The target is a bacterial ATPase, or possibly one domain of it.

Target sequence: MKDRTIHITREFDTPHELVFDAFTAPEKISQWWGPNGFTTTTKSMEFNVGGEWIFTMHGPDGTYYPNRVVYTEIKHPELLKYDHFAGYKKDGKPPHFKQTITFEEVNGKTKVEMNLLFPTPKKRHEAAEFGAIEGGHQTLSRLAEFLEKNNSTDNH

Starting minibinder sequence: MRLEVEVEADDGDYILRIFRVADDAPPGGPRELIAKVRVTIDDLRRAKREIRTRNFFIIAEYLAKQIAEKQ

Modelled complex:
């Protein structure tokens, strides 16, 4: 089991409802999603079980990375699960990985745990070989920056 | 002119679709497909050694530029 999983965790100085909500709307998630140097553009997003998030990540040199997410479980504000596909094509093949994200609030802070489950240990190790762990940490750091920037608007 | 690259995973390999785009073209504007190439994990590992990074996105961009230069 752990041979197929990448586990990434981070604490945020933000209540878990607000951390969770950063994932739920295209105008929010598009501002922070992705490794350093990338920007994200949402083509469409239906945030419900069976719904899809269709998006493109844009590299600094004009490289485009089409992505598709299919939500499999949503328990606001504690749990988000989805299947992640590289590319827009719906061809019945298994996802590149399955994502589980948990949001646990302790003393007004949020512990986020991201678990990426790959089909095989080989695919897990290849993802790690090409920077998936570093990319995941960068993505969560950008989430922290987004939440800090928007903290005053959340307080009215 | 600049390049745009779409990267799709396919059965353990990757398909790179490489497009040529005018420098002033808007996002989602017209683009010319100039190559479609299957890239293996071994191709990625070779490129990783050549440019001394393990960042998948930087490696894919590097490969796309090399392929485009051969067109």
């Amino acid at each position: 089991m752990k041979d197929r999983t990448i586990h990434i965790t981070r604490e945020f100085d933000t209540p878990h409802e607000l951390v969770f909500d950063a994932f739920t709307a295209p105008e929010k998630i598009s501002q922070w999603w992705g490794p350093n140097g990338f920007t994200t553009t949402t083509k469409s997003m239906e945030f419900n079980v069976g719904g899809e998030w269709i998006f493109t990540m844009h590299g600094p040199d004009g490289t485009y990375y089409p992505n598709r997410v299919v939500y499999t479980e949503i328990k606001h504000p504690e749990l988000l699960k989805y299947d992640h596909f590289a590319g827009y094509k719906k061809d019945g093949k298994p996802p590149h990985f399955k994502q589980t994200i948990t949001f646990e609030e302790v003393n007004g802070k949020t512990k986020v745990e991201m678990n990426l489950l790959f089909p095989t240990p080989k695919k897990r190790h290849e993802a790690a070989e090409f920077g998936a762990i570093e990319g995941g940490h960068q993505t969560l750091s950008r989430l922290a920056e987004f939440l800090e920037k928007n903290n005053s608007t959340d307080n009215h | 002119m600049r390049l745009e690259v779409e990267v799709e995973a396919d059965d353990g390999d990757y398909i790179l679709r490489i497009f040529r785009v005018a420098d002033d073209a808007p996002p989602g504007g017209p683009r010319e497909l100039i190559a479609k190439v299957r890239v293996t994990i071994d191709d990625l590992r070779r490129a990783k050694r050549e440019i001394r990074t393990r960042n998948f996105f930087i490696i894919a961009e590097y490969l796309a530029k090399q392929i485009a230069e051969k067109q």

All structures and binding effects described here are computed, and none has been measured.

Round 1 makes the change G12D in a binder loop, where Gly12 only grazes the target's Lys123. The variant is a better predicted binder and becomes the running best. Asp12 forms a backbone hydrogen bond with target Lys122, and elsewhere the binder's Glu4 settles against target Pro66. Aspartate may help by restraining a flexible loop and placing negative charge near two lysines.

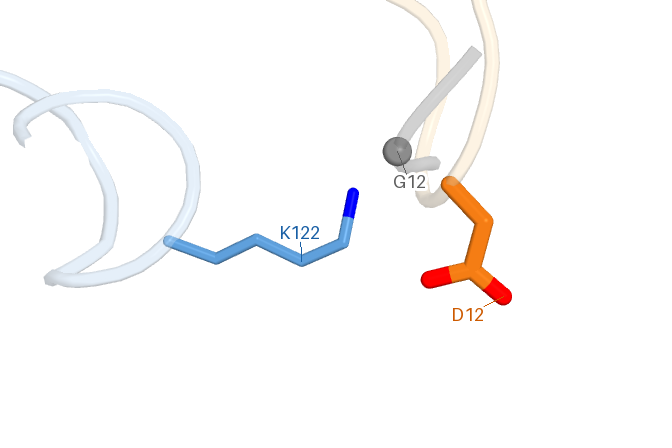
G12D beside target Lys122, with the old binder laid onto the new pose, the old residue in gray, the new one in orange and the target in blue. Each close-up shows one of several predicted models, with close polar atoms joined by dashes; the text goes by what most predictions agree on, which may be fewer bonds.

Round 2 tries R45N in the binder's first helix. Arg45 lies against the target's Glu129 and forms a salt bridge with it. The change is predicted to be harmful and is dropped. Asn45 makes only faint contact with target Glu129 and Phe130, probably because a short, neutral amide has neither the reach nor the charge to replace arginine.

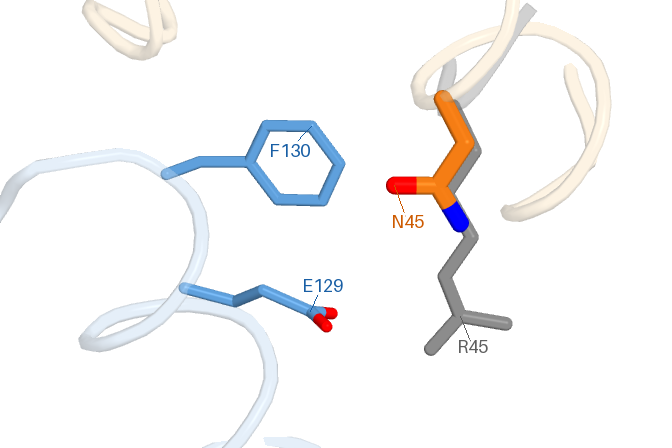
R45N with target Glu129 and Phe130.

In round 3, F57L alters the binder's second helix. Phe57 nestles among the target's Pro35, Phe38, Met57 and Tyr65 and makes a backbone hydrogen bond to that tyrosine. The predicted effect is neutral, so Phe57 stays. Leu57 gives up Pro35 and Met57 but retains both aromatic partners and the hydrogen bond, while the binder's Ile58 also meets target Phe38. A sizeable aliphatic side chain seems able to stand in for the ring.

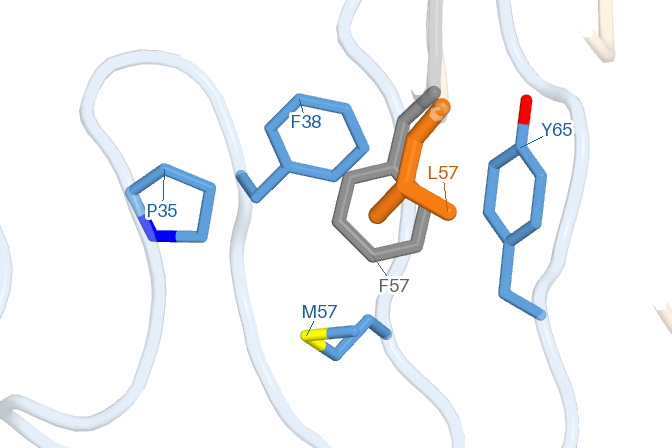
F57L among target Pro35, Phe38, Met57 and Tyr65.

Round 4 combines I41G+R54H+F56P. The binder's Ile41 rests on target Glu126 and Phe130. Its Arg54 hydrogen-bonds to the backbone of target Ala128 and Glu129 and pairs with Glu134, while its Phe56 holds target Phe130 through packing and a hydrogen bond between backbones. The variant scores far below the running best and is discarded. It cannot be placed reliably on the target. Disturbing three neighbors of the same target segment may be too much, though this round cannot divide the blame.

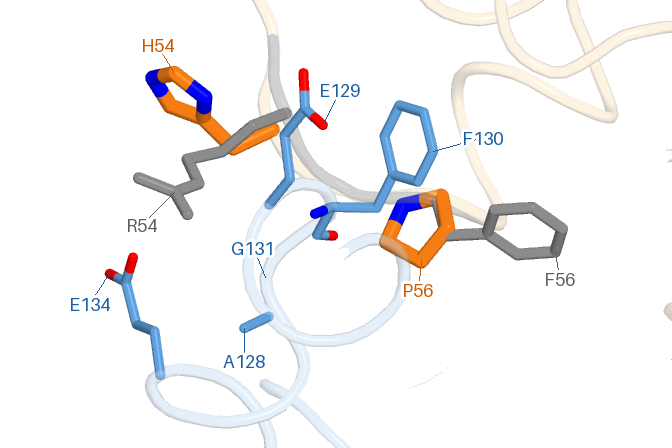
R54H and F56P with target Ala128, Glu129, Phe130, Gly131 and Glu134.

Round 5 tests F57R, replacing the binder ring that sits among target Pro35, Phe38, Met57 and Tyr65. This is predicted to destabilize the complex greatly, and it is not kept. Arg57 merely brushes Tyr65, and the binder shifts, so that its Val7 pairs with the backbone of target Tyr64 while its Leu3 lets go. Since leucine is tolerated here, the likely problem is a charge in a nonpolar pocket.

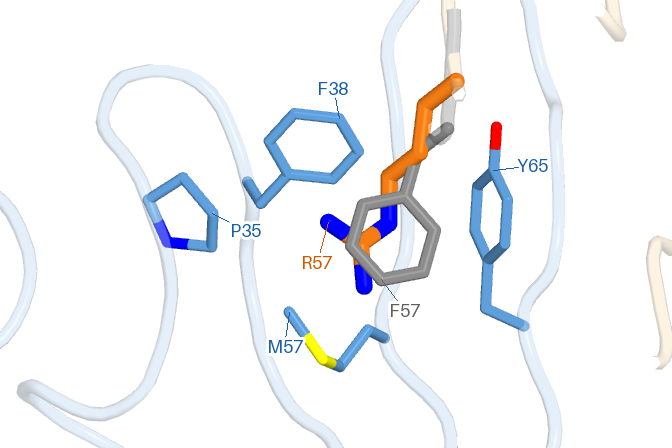
F57R with target Pro35, Phe38, Met57 and Tyr65.

Round 6 brings A9E to the binder's first strand, where Ala9 touches target Lys123 and makes a backbone hydrogen bond to target His96. The result is a poorer predicted binder, so alanine remains. Glu9 still touches Lys123 and hydrogen-bonds to His96, though no longer through its backbone. These similar contacts do not readily explain the loss.

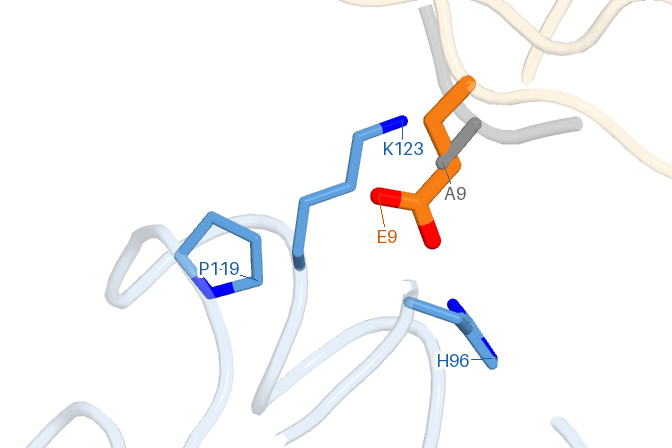
A9E near target His96, Pro119 and Lys123.

In round 7, Y14M replaces a tyrosine on the binder's second strand that both leans on target Glu126 and hydrogen-bonds to it. The change is predicted to be deleterious and is set aside. Met14 finds no lasting partner on the target, and the binder's nearby Asp12 trades its backbone hydrogen bond to target Lys122 for a salt bridge. Methionine has no hydroxyl to offer a carboxylate, which plausibly loosens this edge of the interface.

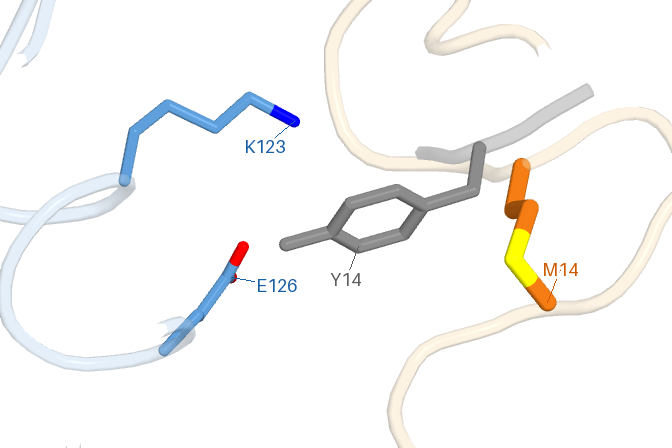
Y14M with target Lys123 and Glu126.

Round 8 introduces R45I at the binder arginine that pairs with target Glu129. The variant scores below the running best, and Arg45 is retained. Ile45 only skims target Phe130. With both a polar and a hydrophobic replacement falling short, the long reach and positive charge of arginine appear to be what count.

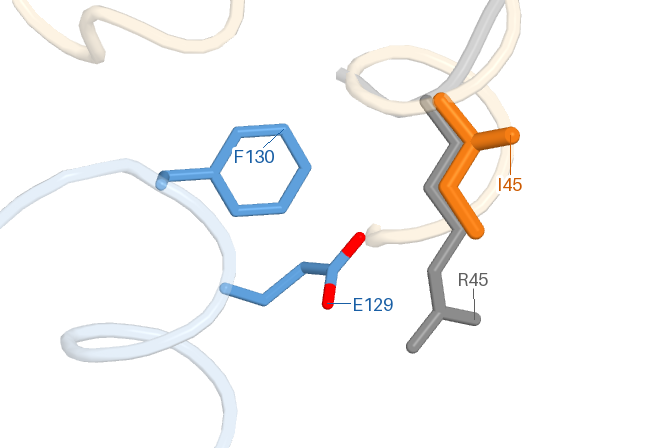
R45I beside target Glu129 and Phe130.

Round 9 makes V7E in the binder's first strand, where Val7 has a backbone hydrogen bond to target His96. This is a much poorer predicted binder and goes no further. No dependable bound arrangement emerges, so there are no new contacts to read. One possibility is that a carboxylate is costly to accommodate where the strand lies close to the target.

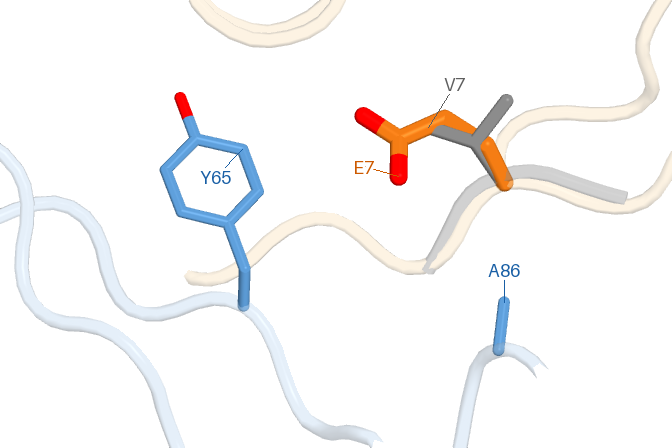
V7E near target Tyr65 and Ala86, with the variant laid onto the earlier design's pose.

Round 10 tries R54K in the loop before the binder's second helix. Arg54 bonds to the backbone of target Ala128 and Glu129 and forms a salt bridge with target Glu134. The swap is predicted to be harmless, but brings no gain and is not adopted. Lys54 loses the backbone bonds, preserves the salt bridge and lies against target Gly131 and Glu134. This suggests that the charge pair is the more important part of arginine's contribution.

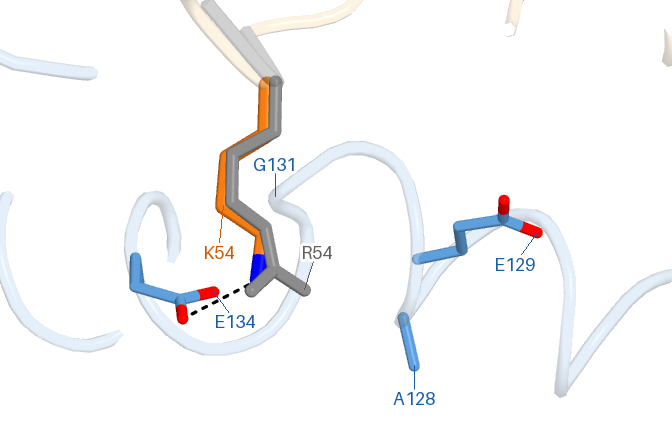
R54K with target Ala128, Glu129, Gly131 and Glu134.

Round 11 takes F56P alone. The binder's Phe56, at the start of the second helix, contacts target Phe130 and shares a main-chain hydrogen bond with it. Proline is predicted to destabilize the complex and is rejected. Pro56 hardly reaches Phe130, as might be expected of a residue with neither an amide hydrogen nor a large aromatic ring. The loss is smaller than in round 4, implying that one or both of the other changes there added to it.

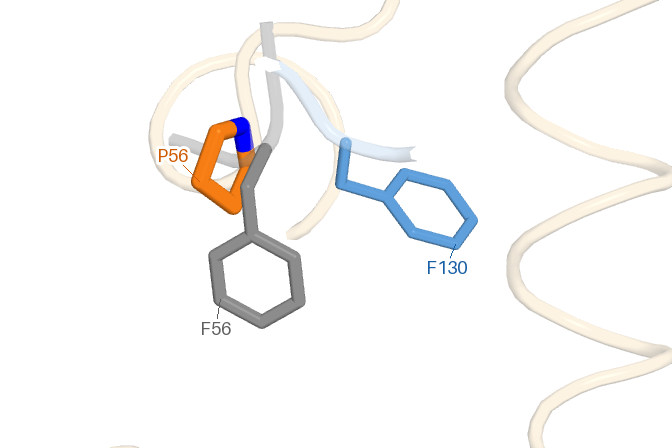
F56P next to target Phe130.

In round 12, L44V shortens a side chain in the binder's first helix that presses on target Phe130. The variant scores far below the running best, so Leu44 stays. Val44 still touches Phe130, and the contacts do not account for so large a drop. Valine's shorter reach and weaker preference for helices could compromise the fit around the ring.

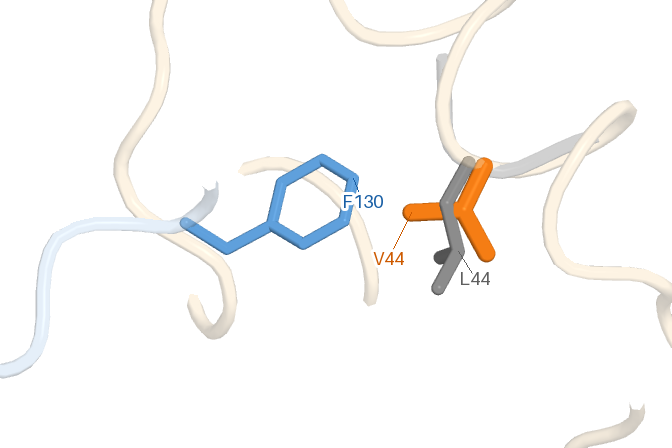
L44V against target Phe130.

Round 13 combines R2K+Y14L+F57V. The binder's Arg2 lies on target Tyr64, its Tyr14 bonds to target Glu126, and its Phe57 fills the pocket lined by target Pro35, Phe38, Met57 and Tyr65. Together the changes are predicted to be severely harmful, and none is kept. The variant has no trustworthy position on the target. Losing the tyrosine hydroxyl and underfilling the pocket are both plausible causes, but their effects cannot be separated from each other or from R2K.

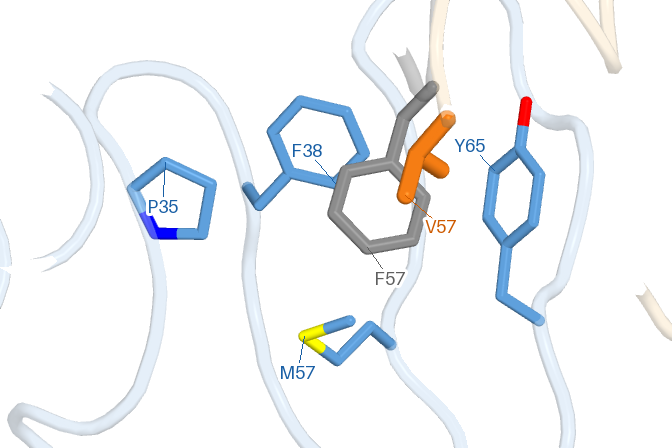
F57V among target Pro35, Phe38, Met57 and Tyr65, with the variant laid onto the earlier design's pose.

Round 14 tests K48V in the binder's first helix, where Lys48 rests against target Phe130. The variant scores about level with the running best, which keeps its lysine. Val48 also meets Phe130. The binder's Ile41 loses contact with that ring, while its Ile58 gains contact with target Phe38. Position 48 seems to need some nonpolar surface more than it needs a charge.

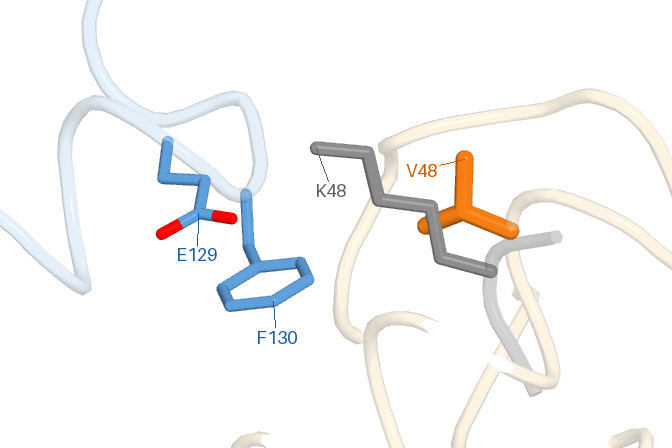
K48V with target Glu129 and Phe130.

Round 15 places R31Y in a binder loop, where Arg31 has only glancing contact with target Pro66 and Tyr88. The change is predicted to stabilize the complex and joins G12D in the running best. Tyr31 packs against target Tyr64, as the binder's Val21 now does too, and the binder's Gly28 gains a backbone hydrogen bond to target Lys43. The benefit probably comes from exchanging a loosely engaged charge for a ring that helps enclose Tyr64.

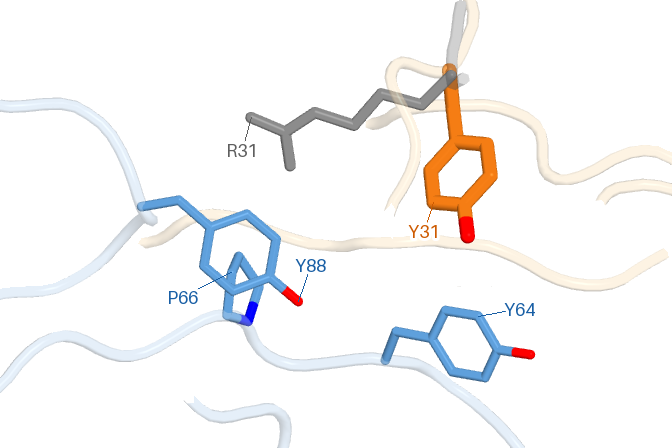
R31Y with target Tyr64, Pro66 and Tyr88.

Round 16 applies R54H by itself, at the binder arginine that links to target Glu134 and the backbone of target Ala128 and Glu129. It is predicted to be strongly deleterious and is dropped. His54 touches target Gly131 and Glu134 much as lysine does, but offers Glu134 a hydrogen bond in place of the salt bridge. Histidine is shorter and mostly uncharged at neutral pH, so the contrast with lysine points to a need for positive charge on a long side chain.

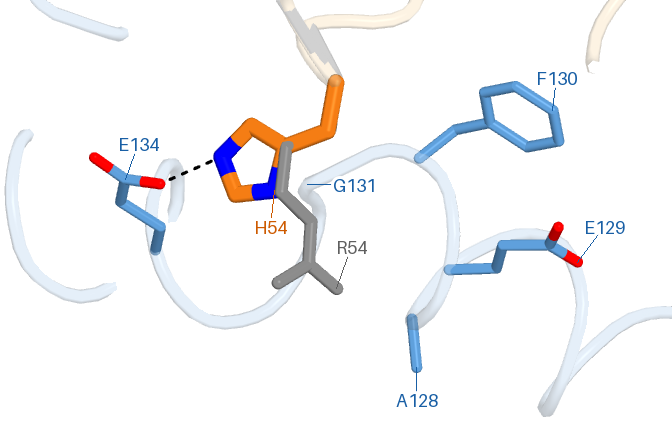
R54H beside target Ala128, Glu129, Phe130, Gly131 and Glu134.

Round 17 combines E4S+A9S+E61G. On the binder's first strand, Glu4 lies against target Tyr64 and Pro66, and Ala9 now only brushes target His96 and Lys123. In its second helix, Glu61 hydrogen-bonds to target Thr63 and, through the backbone, to target Tyr65, but also presses against the like-charged target Asp61. The variant is a far better predicted binder, and all three changes enter the running best.

Ser9 hydrogen-bonds to target Lys123, while Ser4 and Gly61 retain only slight contact with the target. The binder's Arg17 gains a salt bridge to target Asp91, although its Glu8 also comes near that acid, and its Lys48 bonds to the backbone of target Glu129. Relief of repulsion at Asp61 and the new serine bond are both plausible contributors, but no single change can be given the credit.

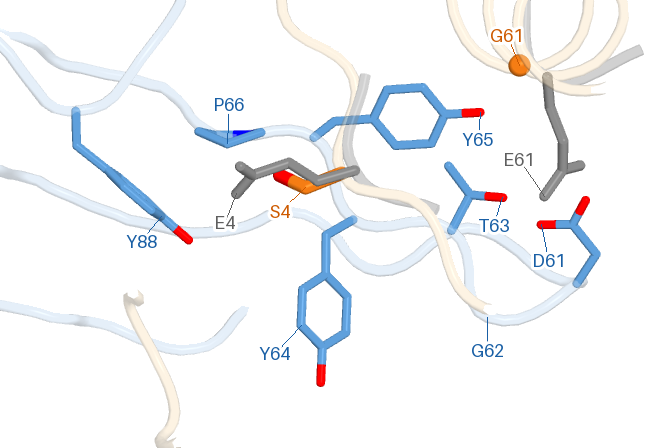
E61G and E4S with the target stretch from Asp61 to Pro66, and target Tyr88.

Round 18 tries V7S at the binder valine whose backbone bonds to target His96. The change is predicted to be neutral and is not carried forward. Ser7 lacks that bond and just grazes target Ala86, while the binder's Ser9 goes from hydrogen-bonding with target Lys123 to simply touching it. Valine thus appears dispensable, which suggests that the trouble in round 9 comes from glutamate's charge or length.

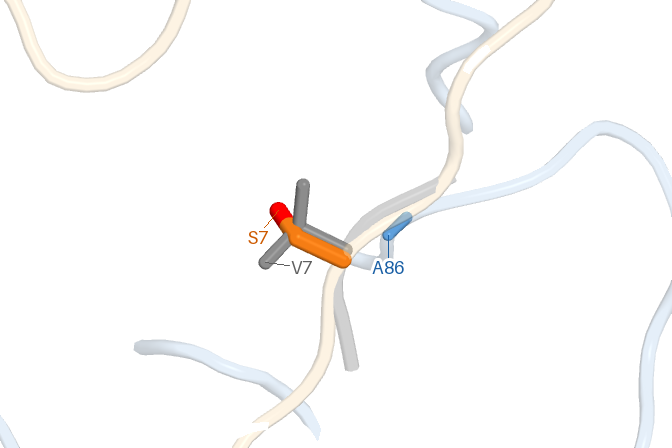
V7S near target Ala86.

The best design overall is the one from round 17. It carries E4S+A9S+G12D+R31Y+E61G and is a far better predicted binder than the starting design, with a confidently modelled interface.

Final sequence: MRLSVEVESDDDDYILRIFRVADDAPPGGPYELIAKVRVTIDDLRRAKREIRTRNFFIIAGYLAKQIAEKQ

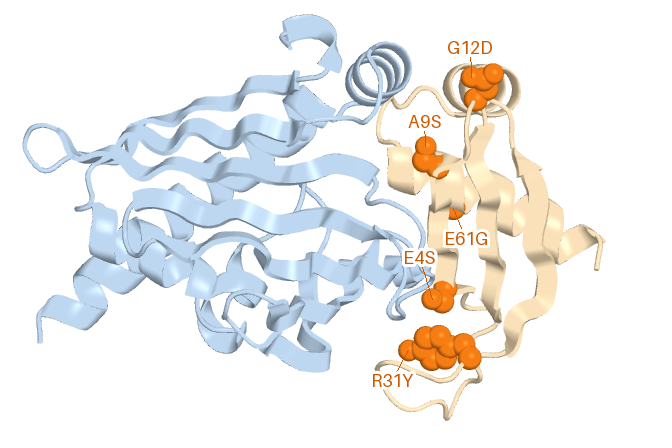
The whole final complex, with the target in pale blue, the binder in pale orange and the side chains that differ from the start as orange spheres.

Against this target, the predictions favor a binder that covers two hydrophobic sites. Target Phe130 is surrounded by the binder's Ile41, Leu44, Lys48, Phe56 and Ile59. Here leucine is strongly preferred to valine at position 44, and phenylalanine is preferred to proline at 56, whereas 48 accepts lysine or valine. The pocket formed by target Phe38, Met57 and Tyr65 calls for a large nonpolar residue at binder position 57, either phenylalanine or leucine. Alongside it, the binder's first strand pairs with the backbone of target Tyr64, and a tyrosine at binder position 31 is favored for packing against that same residue.

Around these sites, the predictions favor polar partners matched to the target's charges: arginine at binder position 45 for Glu129, arginine or lysine at 54 for Glu134, tyrosine at 14 for Glu126, and aspartate at 12 near Lys122. Small, uncharged residues at binder positions 4, 9 and 61 are favored as a set, which among other things removes an acid from beside target Asp61. The choices they disfavor in the binder are arginine in the pocket at 57, glutamate at 7 or 9, and the loss of positive charge at 45 or 54.